# A nanobody against a Streptomyces WYL domain-containing protein

A glutamate, flanked on its strand by a leucine and a proline, stands out at this site on a WYL domain-containing protein from Streptomyces. It offers a charged hydrogen-bond acceptor amid largely nonpolar neighbours. The binder is a nanobody, numbered sequentially along its chain. Binding has not been measured: all structures and effects here are computed predictions.

Target: MSAQAWPFRATVTLHESAAAVADRVWPGMGVLEPLDDHSCLLHLGADNPRDLAWMITSVDADFSLTEAPPELAEALRAQAVRCLTAVRET

Starting nanobody: DVQLVESGGGLVQAGGSLRVSCAASGRTPSVWVMGWFRQAPGKEREFVAAIFLVTGNTFYADSVKGRFTISRDSAKNTVYLQMNSLKPEDTAVYYCAALSSTIAGLDYQVDAVDYWGQGTQVTVSS

The predicted pose of the binder on its target:
Amino acid sequence: MSAQAWPFRATVTLHESAAAVADRVWPGMGVLEPLDDHSCLLHLGADNPRDLAWMITSVDADFSLTEAPPELAEALRAQAVRCLTAVRET
Amino acid sequence: DVQLVESGGGLVQAGGSLRVSCAASGRTPSVWVMGWFRQAPGKEREFVAAIFLVTGNTFYADSVKGRFTISRDSAKNTVYLQMNSLKPEDTAVYYCAALSSTIAGLDYQVDAVDYWGQGTQVTVSS
Repeated sequence: MSAQAWPFRATVTLHESAAAVADRVWPGMGVLEPLDDHSCLLHLGADNPRDLAWMITSVDADFSLTEAPPELAEALRAQAVRCLTAVRET
Repeated sequence: DVQLVESGGGLVQAGGSLRVSCAASGRTPSVWVMGWFRQAPGKEREFVAAIFLVTGNTFYADSVKGRFTISRDSAKNTVYLQMNSLKPEDTAVYYCAALSSTIAGLDYQVDAVDYWGQGTQVTVSS
């Protein structure tokens, strides 16, 4: 057994500085890379794309996909649909 | 596990240059940042330089900016530190470090390091 690399990896741009989001990211989630006063990169990996989607959105910051597998985009879309459906029922 | 092996340390005269290398093996794809720390006798281990493996972006301690260059060979999981214009104050054991802590890029504290190499001695004579 040698599965030491994450099967799903992503880099996202968070639209807040690394210092501003640091409290919302856990040590094991990934690594923050500072860019400027308004943005940073988050590099992360997970065993499945739904975990990536959950982890990225848990940061509670605006973001864009900088480098991501298509499975992550699908997971994010599915999450968004579930959220919209839930809100519509109210 | 990540294993880090340094090489290239030695004795050099002030004003000289030296390059140290760190080869990473094992679970290297899970490491996000590699870097160098150093420890002079009787002092705390301090940050020297780091490189983000995805982007290639580099960060340096103020004391070495403009003199030291960190670089990588992504094909071989090897990181280099080119040290130019060396001063006696640069004398220390230089440690390769692998960082996976979320805050590694903000502070470069010793407690953010997940894996250390064994260290290589650099001695700068006056």

Initially, binder Thr55 and Asn57 in CDR2 hydrogen-bond to that glutamate, target Glu33, with binder Phe52 alongside. In CDR1, Trp32 lies against target Arg9, Val31, His43 and Leu44. Each variant is built on the best design so far and compared with it.

## Ser100Gly/Thr102Phe/Gly105Asp/Tyr115Leu

Ser100Gly/Thr102Phe/Gly105Asp/Tyr115Leu, all in CDR3, scores above the starting design and is carried forward. Binder Thr102 was hydrogen-bonded to the backbone of target Trp26, Pro27, Gly30 and Leu32. In a shifted pose, Phe102 instead rests on target Pro34, a common pairing of aromatic and proline rings, and binder Phe52 gains target Leu32. Gly100 only grazes the target, while Asp105 and Leu115 make no lasting contact. No single mutation can be credited.

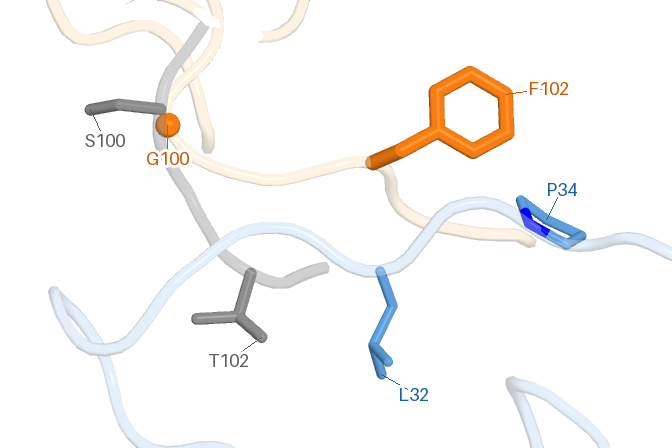
Thr102Phe and Ser100Gly near target Leu32 and Pro34, with the old binder overlaid on the new pose; old side chains are gray, new ones orange and target residues blue. Only one of the repeated predictions is pictured each time, with dashes for its possible hydrogen bonds; some don't hold up in repeat predictions, and the text doesn't count them.

## Phe52Leu

The predicted effect of Phe52Leu is strongly negative. The binder's ring lay against target Leu32 and Glu33; with leucine, no reliable pose emerges. Nonpolar character alone seems insufficient here.

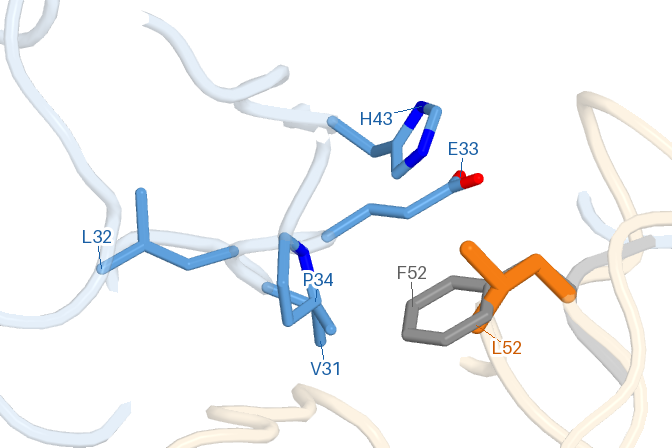
Phe52Leu overlaid on the earlier pose, near target Leu32 and Glu33.

## Ser30Ala/Phe52Asn/Ser101Ala/Phe102Gly

Ser30Ala/Phe52Asn/Ser101Ala/Phe102Gly scores far below the best design so far and cannot be placed with confidence. Binder Ser30, which hydrogen-bonded to target Ala5 and Trp6, loses its hydroxyl, and the rings facing target Glu33 and Pro34 both disappear. Any of these losses could contribute.

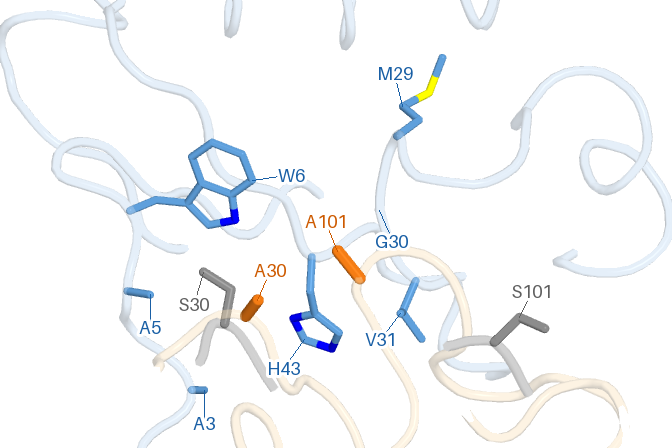
Ser30Ala and Ser101Ala overlaid on the earlier pose, near target Ala5, Trp6 and Val31.

## Thr28Gln

Thr28Gln leaves the prediction essentially unchanged and is not kept. Either side chain at this CDR1 position merely brushes target Ala5, so the longer amide apparently finds nothing useful.

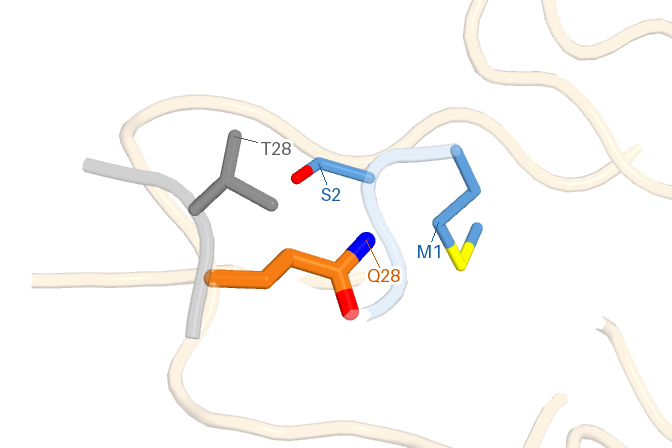
Thr28Gln near target Met1 and Ser2.

## Ser30Asn/Leu53Ile/Thr55Ile/Phe59Gly

Ser30Asn/Leu53Ile/Thr55Ile/Phe59Gly comes out far behind in the prediction, with no dependable pose. Isoleucine at binder position 55 cannot replace threonine's hydrogen bond to target Glu33, and asparagine may fit less well beside target Trp6. Binder Leu53 and Phe59 had only marginal contacts. The individual effects cannot be separated.

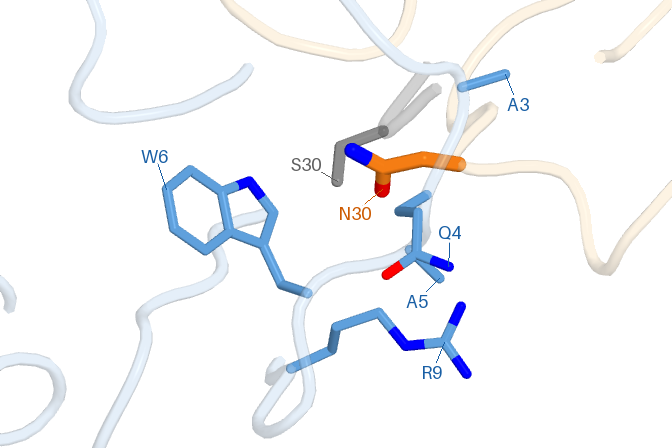
Ser30Asn near target Ala5, Trp6 and Arg9.

## Thr28Gly/Leu53Phe/Val54Asn/Phe59Leu

Thr28Gly/Leu53Phe/Val54Asn/Phe59Leu is expected to hurt badly. Of the binder residues replaced, only Val54 sat firmly on the target, against His43. Making it polar may be costly, but with four mutations and an uncertain pose, the cause remains open.

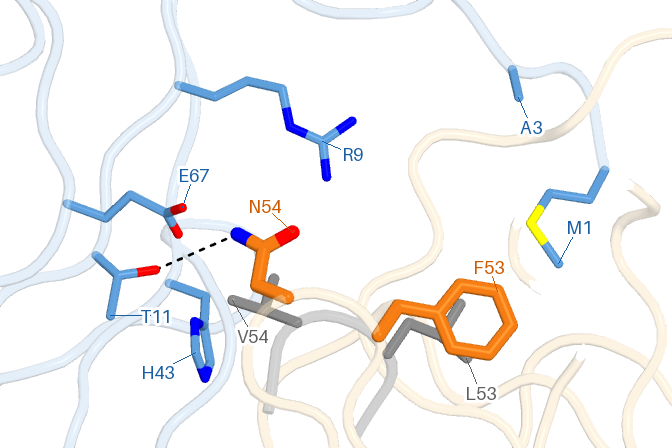
Val54Asn and Leu53Phe near target Ala3, Arg9 and His43.

## Phe52Trp

Phe52Trp scores far below the best design so far. The larger ring adds target Val31 and His43 to its contacts with Leu32 and Glu33. However, the pose shifts: binder Ser30 gains a backbone hydrogen bond to target Gln4, while binder Phe102 leaves target Pro34 and binder Asn57 no longer lies against target Glu33. The extra bulk seems to unseat other contacts.

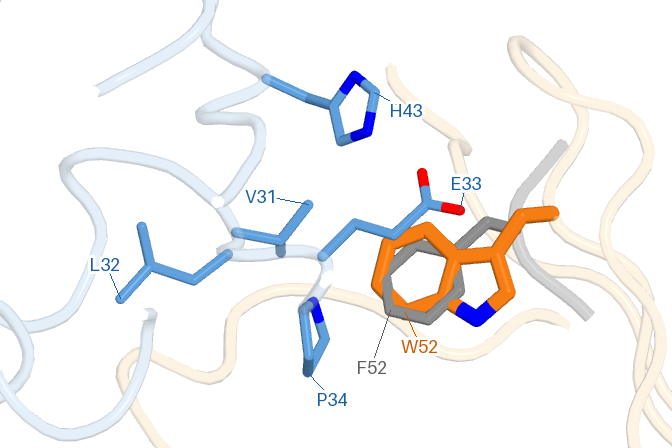
Phe52Trp near target Val31, Leu32, Glu33 and His43.

## Val31Arg/Trp32Tyr/Phe52Lys/Thr55Arg

For Val31Arg/Trp32Tyr/Phe52Lys/Thr55Arg, the predicted effect is strongly negative, and no convincing pose results. Lysine and arginine could in principle pair with target Glu33, but they replace a well-seated ring and a short hydrogen-bond donor. The binder also loses the indole lying against target Trp6 and His43, so charge cannot be singled out.

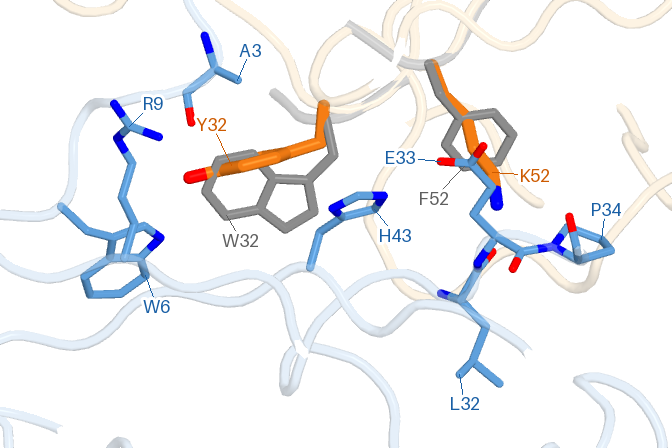
Trp32Tyr and Phe52Lys overlaid on the earlier pose, near target Trp6, Glu33 and His43.

## Val31Ile

Val31Ile in the binder scores about level with the best design so far and is set aside. Valine skimmed target Ser2 and Ala3, and isoleucine makes no persistent contact, consistent with a peripheral position.

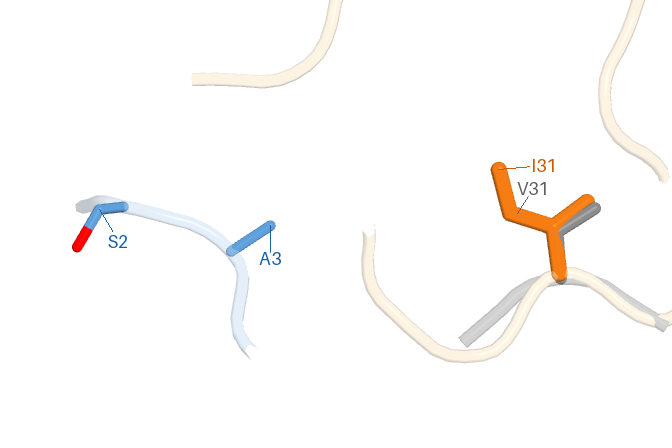
Binder Val31Ile near target Ser2 and Ala3.

## Ser30Thr

Ser30Thr comes out ahead in the prediction and is carried forward. Binder Ser30 hydrogen-bonded to target Trp6 and the Ala5 backbone. Thr30 bonds to the Trp6 backbone, pairs its own backbone with that of target Gln4, and lies against target Trp6 and Arg9.

Binder Pro29 also settles onto target Ala3 and Gln4. Elsewhere, binder Phe52 loses target Leu32, and binder Asn57 sits less closely against target Glu33 while keeping its hydrogen bond. Threonine retains the hydroxyl and adds a methyl group, which plausibly seats CDR1 more snugly along the target's N-terminal loop.

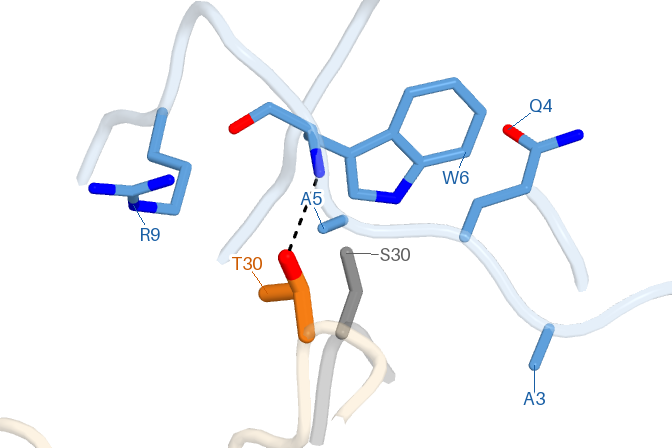
Ser30Thr near target Gln4, Ala5, Trp6 and Arg9.

## Phe102Val

Phe102Val is expected to hurt. Valine leaves target Pro34 for Val25 and Leu32 and forms a backbone hydrogen bond with target Gly30. Binder Phe59, which by now also rests on target Pro34, loses it, although binder Leu106 moves in. The prediction seems to prefer aromatic rings around this proline.

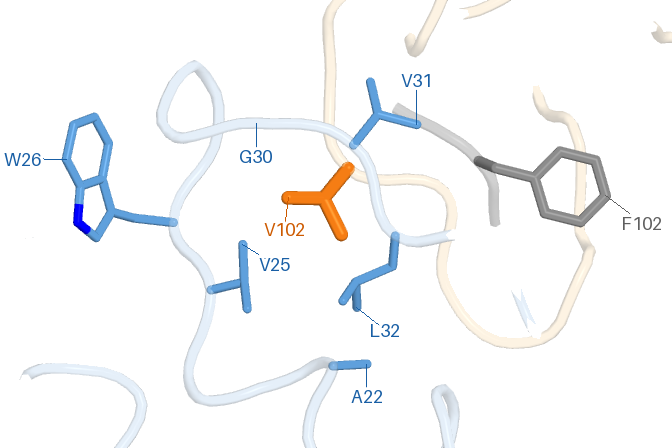
Phe102Val near target Val25, Gly30 and Leu32, with the old binder overlaid on the new pose.

## Pro29Ser/Thr30Ser/Ile103Pro/Leu115Tyr

Pro29Ser/Thr30Ser/Ile103Pro/Leu115Tyr falls far behind in the prediction. Binder Ser29 gains a backbone hydrogen bond to target Arg9 but lacks proline's contacts with target Ala3 and Gln4, and binder Ser30 only grazes target Ala5. Positions 103 and 115 remain without stable contacts. A loosened CDR1 is a plausible cause, though the CDR3 mutations may contribute.

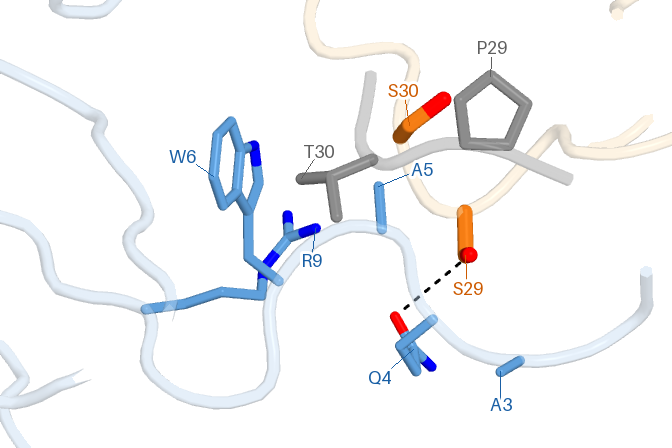
Thr30Ser and Pro29Ser near target Ala3, Gln4, Trp6 and Arg9.

## Phe59Leu

Phe59Leu alone has a large negative predicted effect. The binder's phenylalanine rested on target Pro34, whereas leucine makes no sustained contact and the pose shifts. New contacts, from binder Phe52 to target Val31 and binder Asn57 to target Glu33, do not compensate. The ring's reach and flat face probably matter.

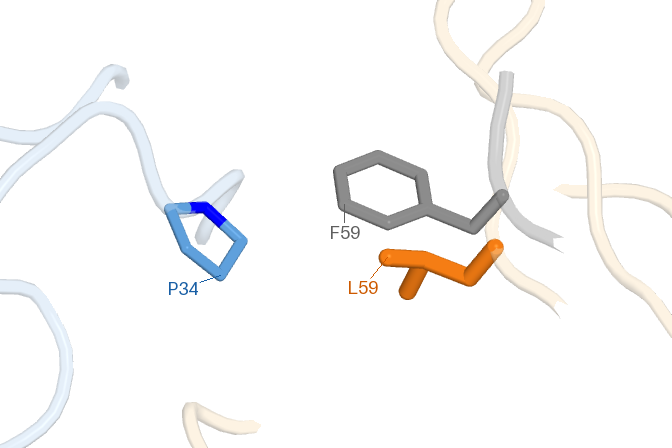
Phe59Leu beside target Pro34.

## Gly100Glu

Gly100Glu scores far below the best design so far. Both residues lightly touch target Gly30 and Val31, so direct contacts do not explain the drop. CDR3 may lack room for a long, charged side chain here.

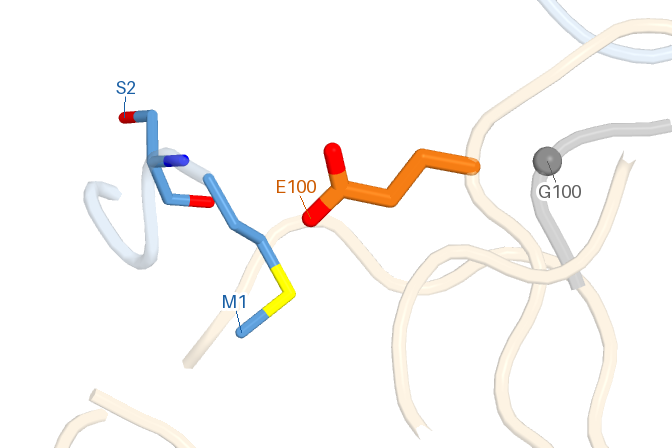
Gly100Glu with target Met1 and Ser2.

## Ser101Val

The predicted effect of Ser101Val is negative. Either residue only brushes target Val31, but binder Pro29 loses target Ala3 and Gln4, and binder Thr30 loses its backbone bond to target Gln4. Although binder Phe52 gains target Val31 and Leu32, the branched side chain may indirectly disturb how CDR1 sits.

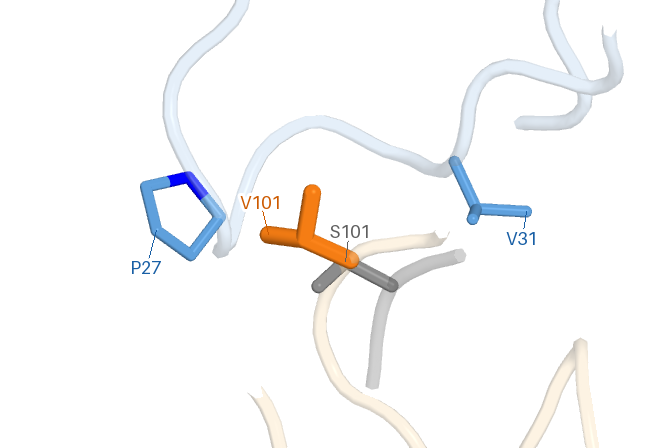
Ser101Val near target Pro27 and Val31.

## Trp32Tyr

Trp32Tyr on its own is expected to hurt considerably. The binder's indole spanned target Trp6, Val31, His43, Leu44 and Gly45; tyrosine misses Trp6 and Gly45. Binder Pro29 also loses target Gln4, and binder Thr30 its bond to the target Trp6 backbone. The smaller ring seems unable to bridge the target's strands and N-terminal loop.

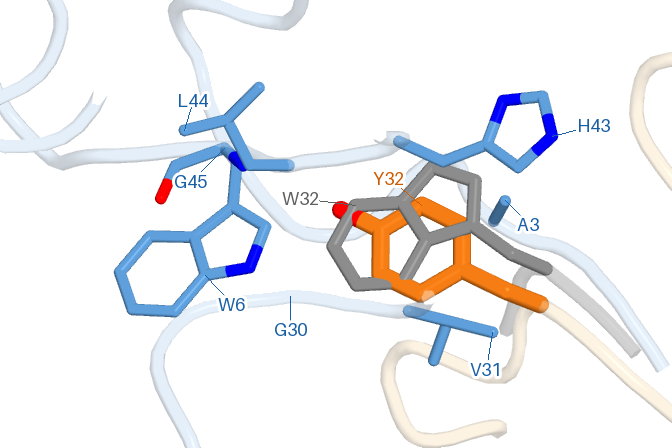
Trp32Tyr near target Trp6, Val31, His43, Leu44 and Gly45.

## Phe52Tyr

Phe52Tyr comes out far behind in the prediction. Where phenylalanine touched target Glu33, tyrosine also reaches target Val31 and Leu32 and hydrogen-bonds to the Leu32 backbone. Yet the pose shifts, and binder Pro29 and Thr30 lose their hold on target Ala3 and Gln4. As with tryptophan, local gains appear to cost contacts elsewhere.

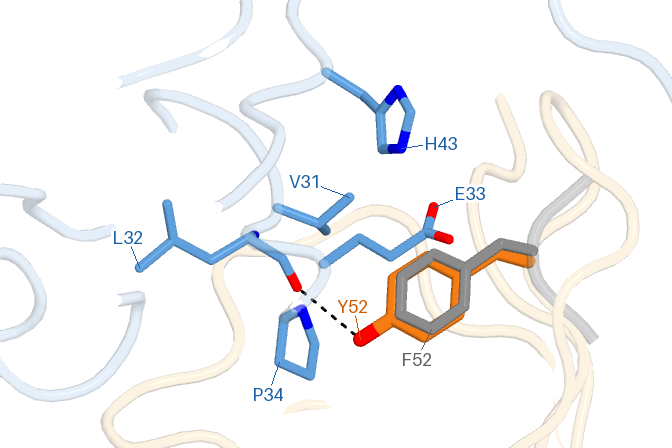
Phe52Tyr near target Val31, Leu32 and Glu33.

## Phe52His

Phe52His scores far below the best design so far and yields no trustworthy pose. Histidine keeps a ring beside target Glu33, but a smaller, more polar one. Together, the substitutions suggest that this position requires phenylalanine's particular size, shape and nonpolar surface.

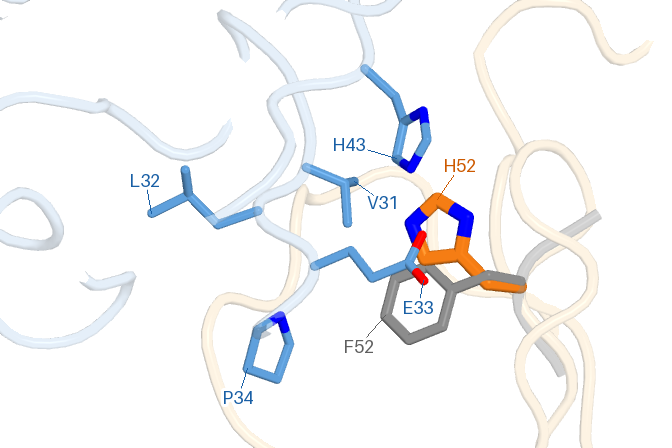
Phe52His overlaid on the earlier pose, near target Leu32, Glu33 and His43.

## Phe52Gln/Asn57Tyr/Phe59Met/Phe102Met

The predicted effect of Phe52Gln/Asn57Tyr/Phe59Met/Phe102Met is strongly negative, and the pose is unresolved. The binder gives up a ring and an amide at target Glu33, plus both rings at target Pro34. Flexible methionines may substitute poorly, but their share is unknown.

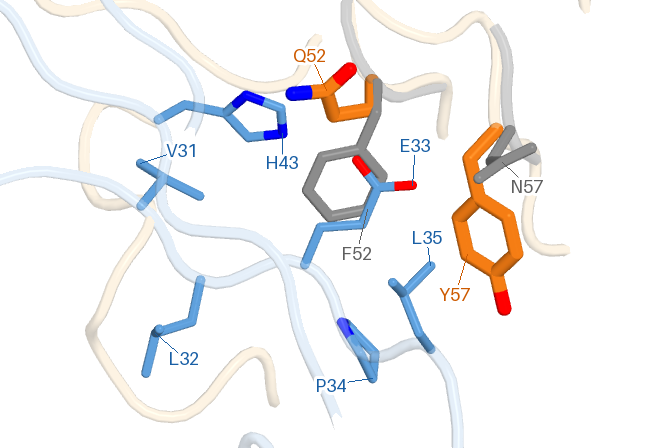
Phe52Gln and Asn57Tyr overlaid on the earlier pose, near target Glu33 and Pro34.

## What this target wants from a binder

The best design overall carries Ser30Thr/Ser100Gly/Thr102Phe/Gly105Asp/Tyr115Leu. It scores far above the start, and its predicted interface is moderately confident.

Final nanobody: DVQLVESGGGLVQAGGSLRVSCAASGRTPTVWVMGWFRQAPGKEREFVAAIFLVTGNTFYADSVKGRFTISRDSAKNTVYLQMNSLKPEDTAVYYCAALGSFIADLDYQVDAVDLWGQGTQVTVSS

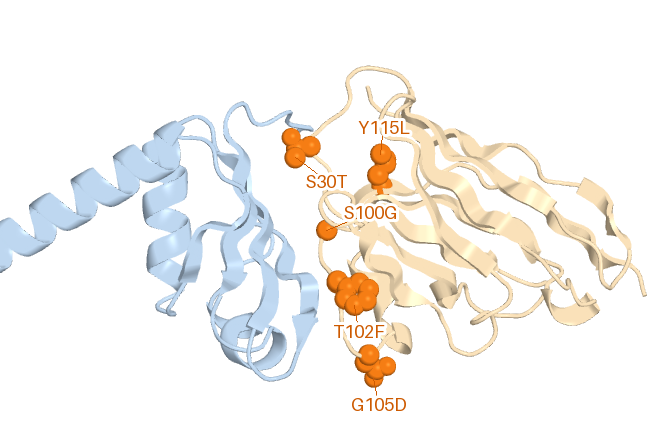
The final complex, with the target pale blue, the binder pale orange and side chains that differ from the start as orange spheres.

In CDR1, the predictions favor threonine at position 30 against target Trp6 and Arg9, and tryptophan at 32 reaching from target Trp6 to His43 and Gly45. Beside target Glu33 they favor phenylalanine at binder position 52, and at target Pro34, phenylalanines at binder positions 59 and 102. Binder Thr55 and Asn57 donate hydrogen bonds to target Glu33, while binder Pro29 and Val54 supply nonpolar contacts with the target's N-terminal loop and His43, respectively; none of these four is tested alone.

Binder positions 28 and 31 tolerate the modest single changes tried. The predictions argue against glutamate at 100, valine at 101, shrinking the interface rings, and enlarging Phe52, even when doing so adds local contacts.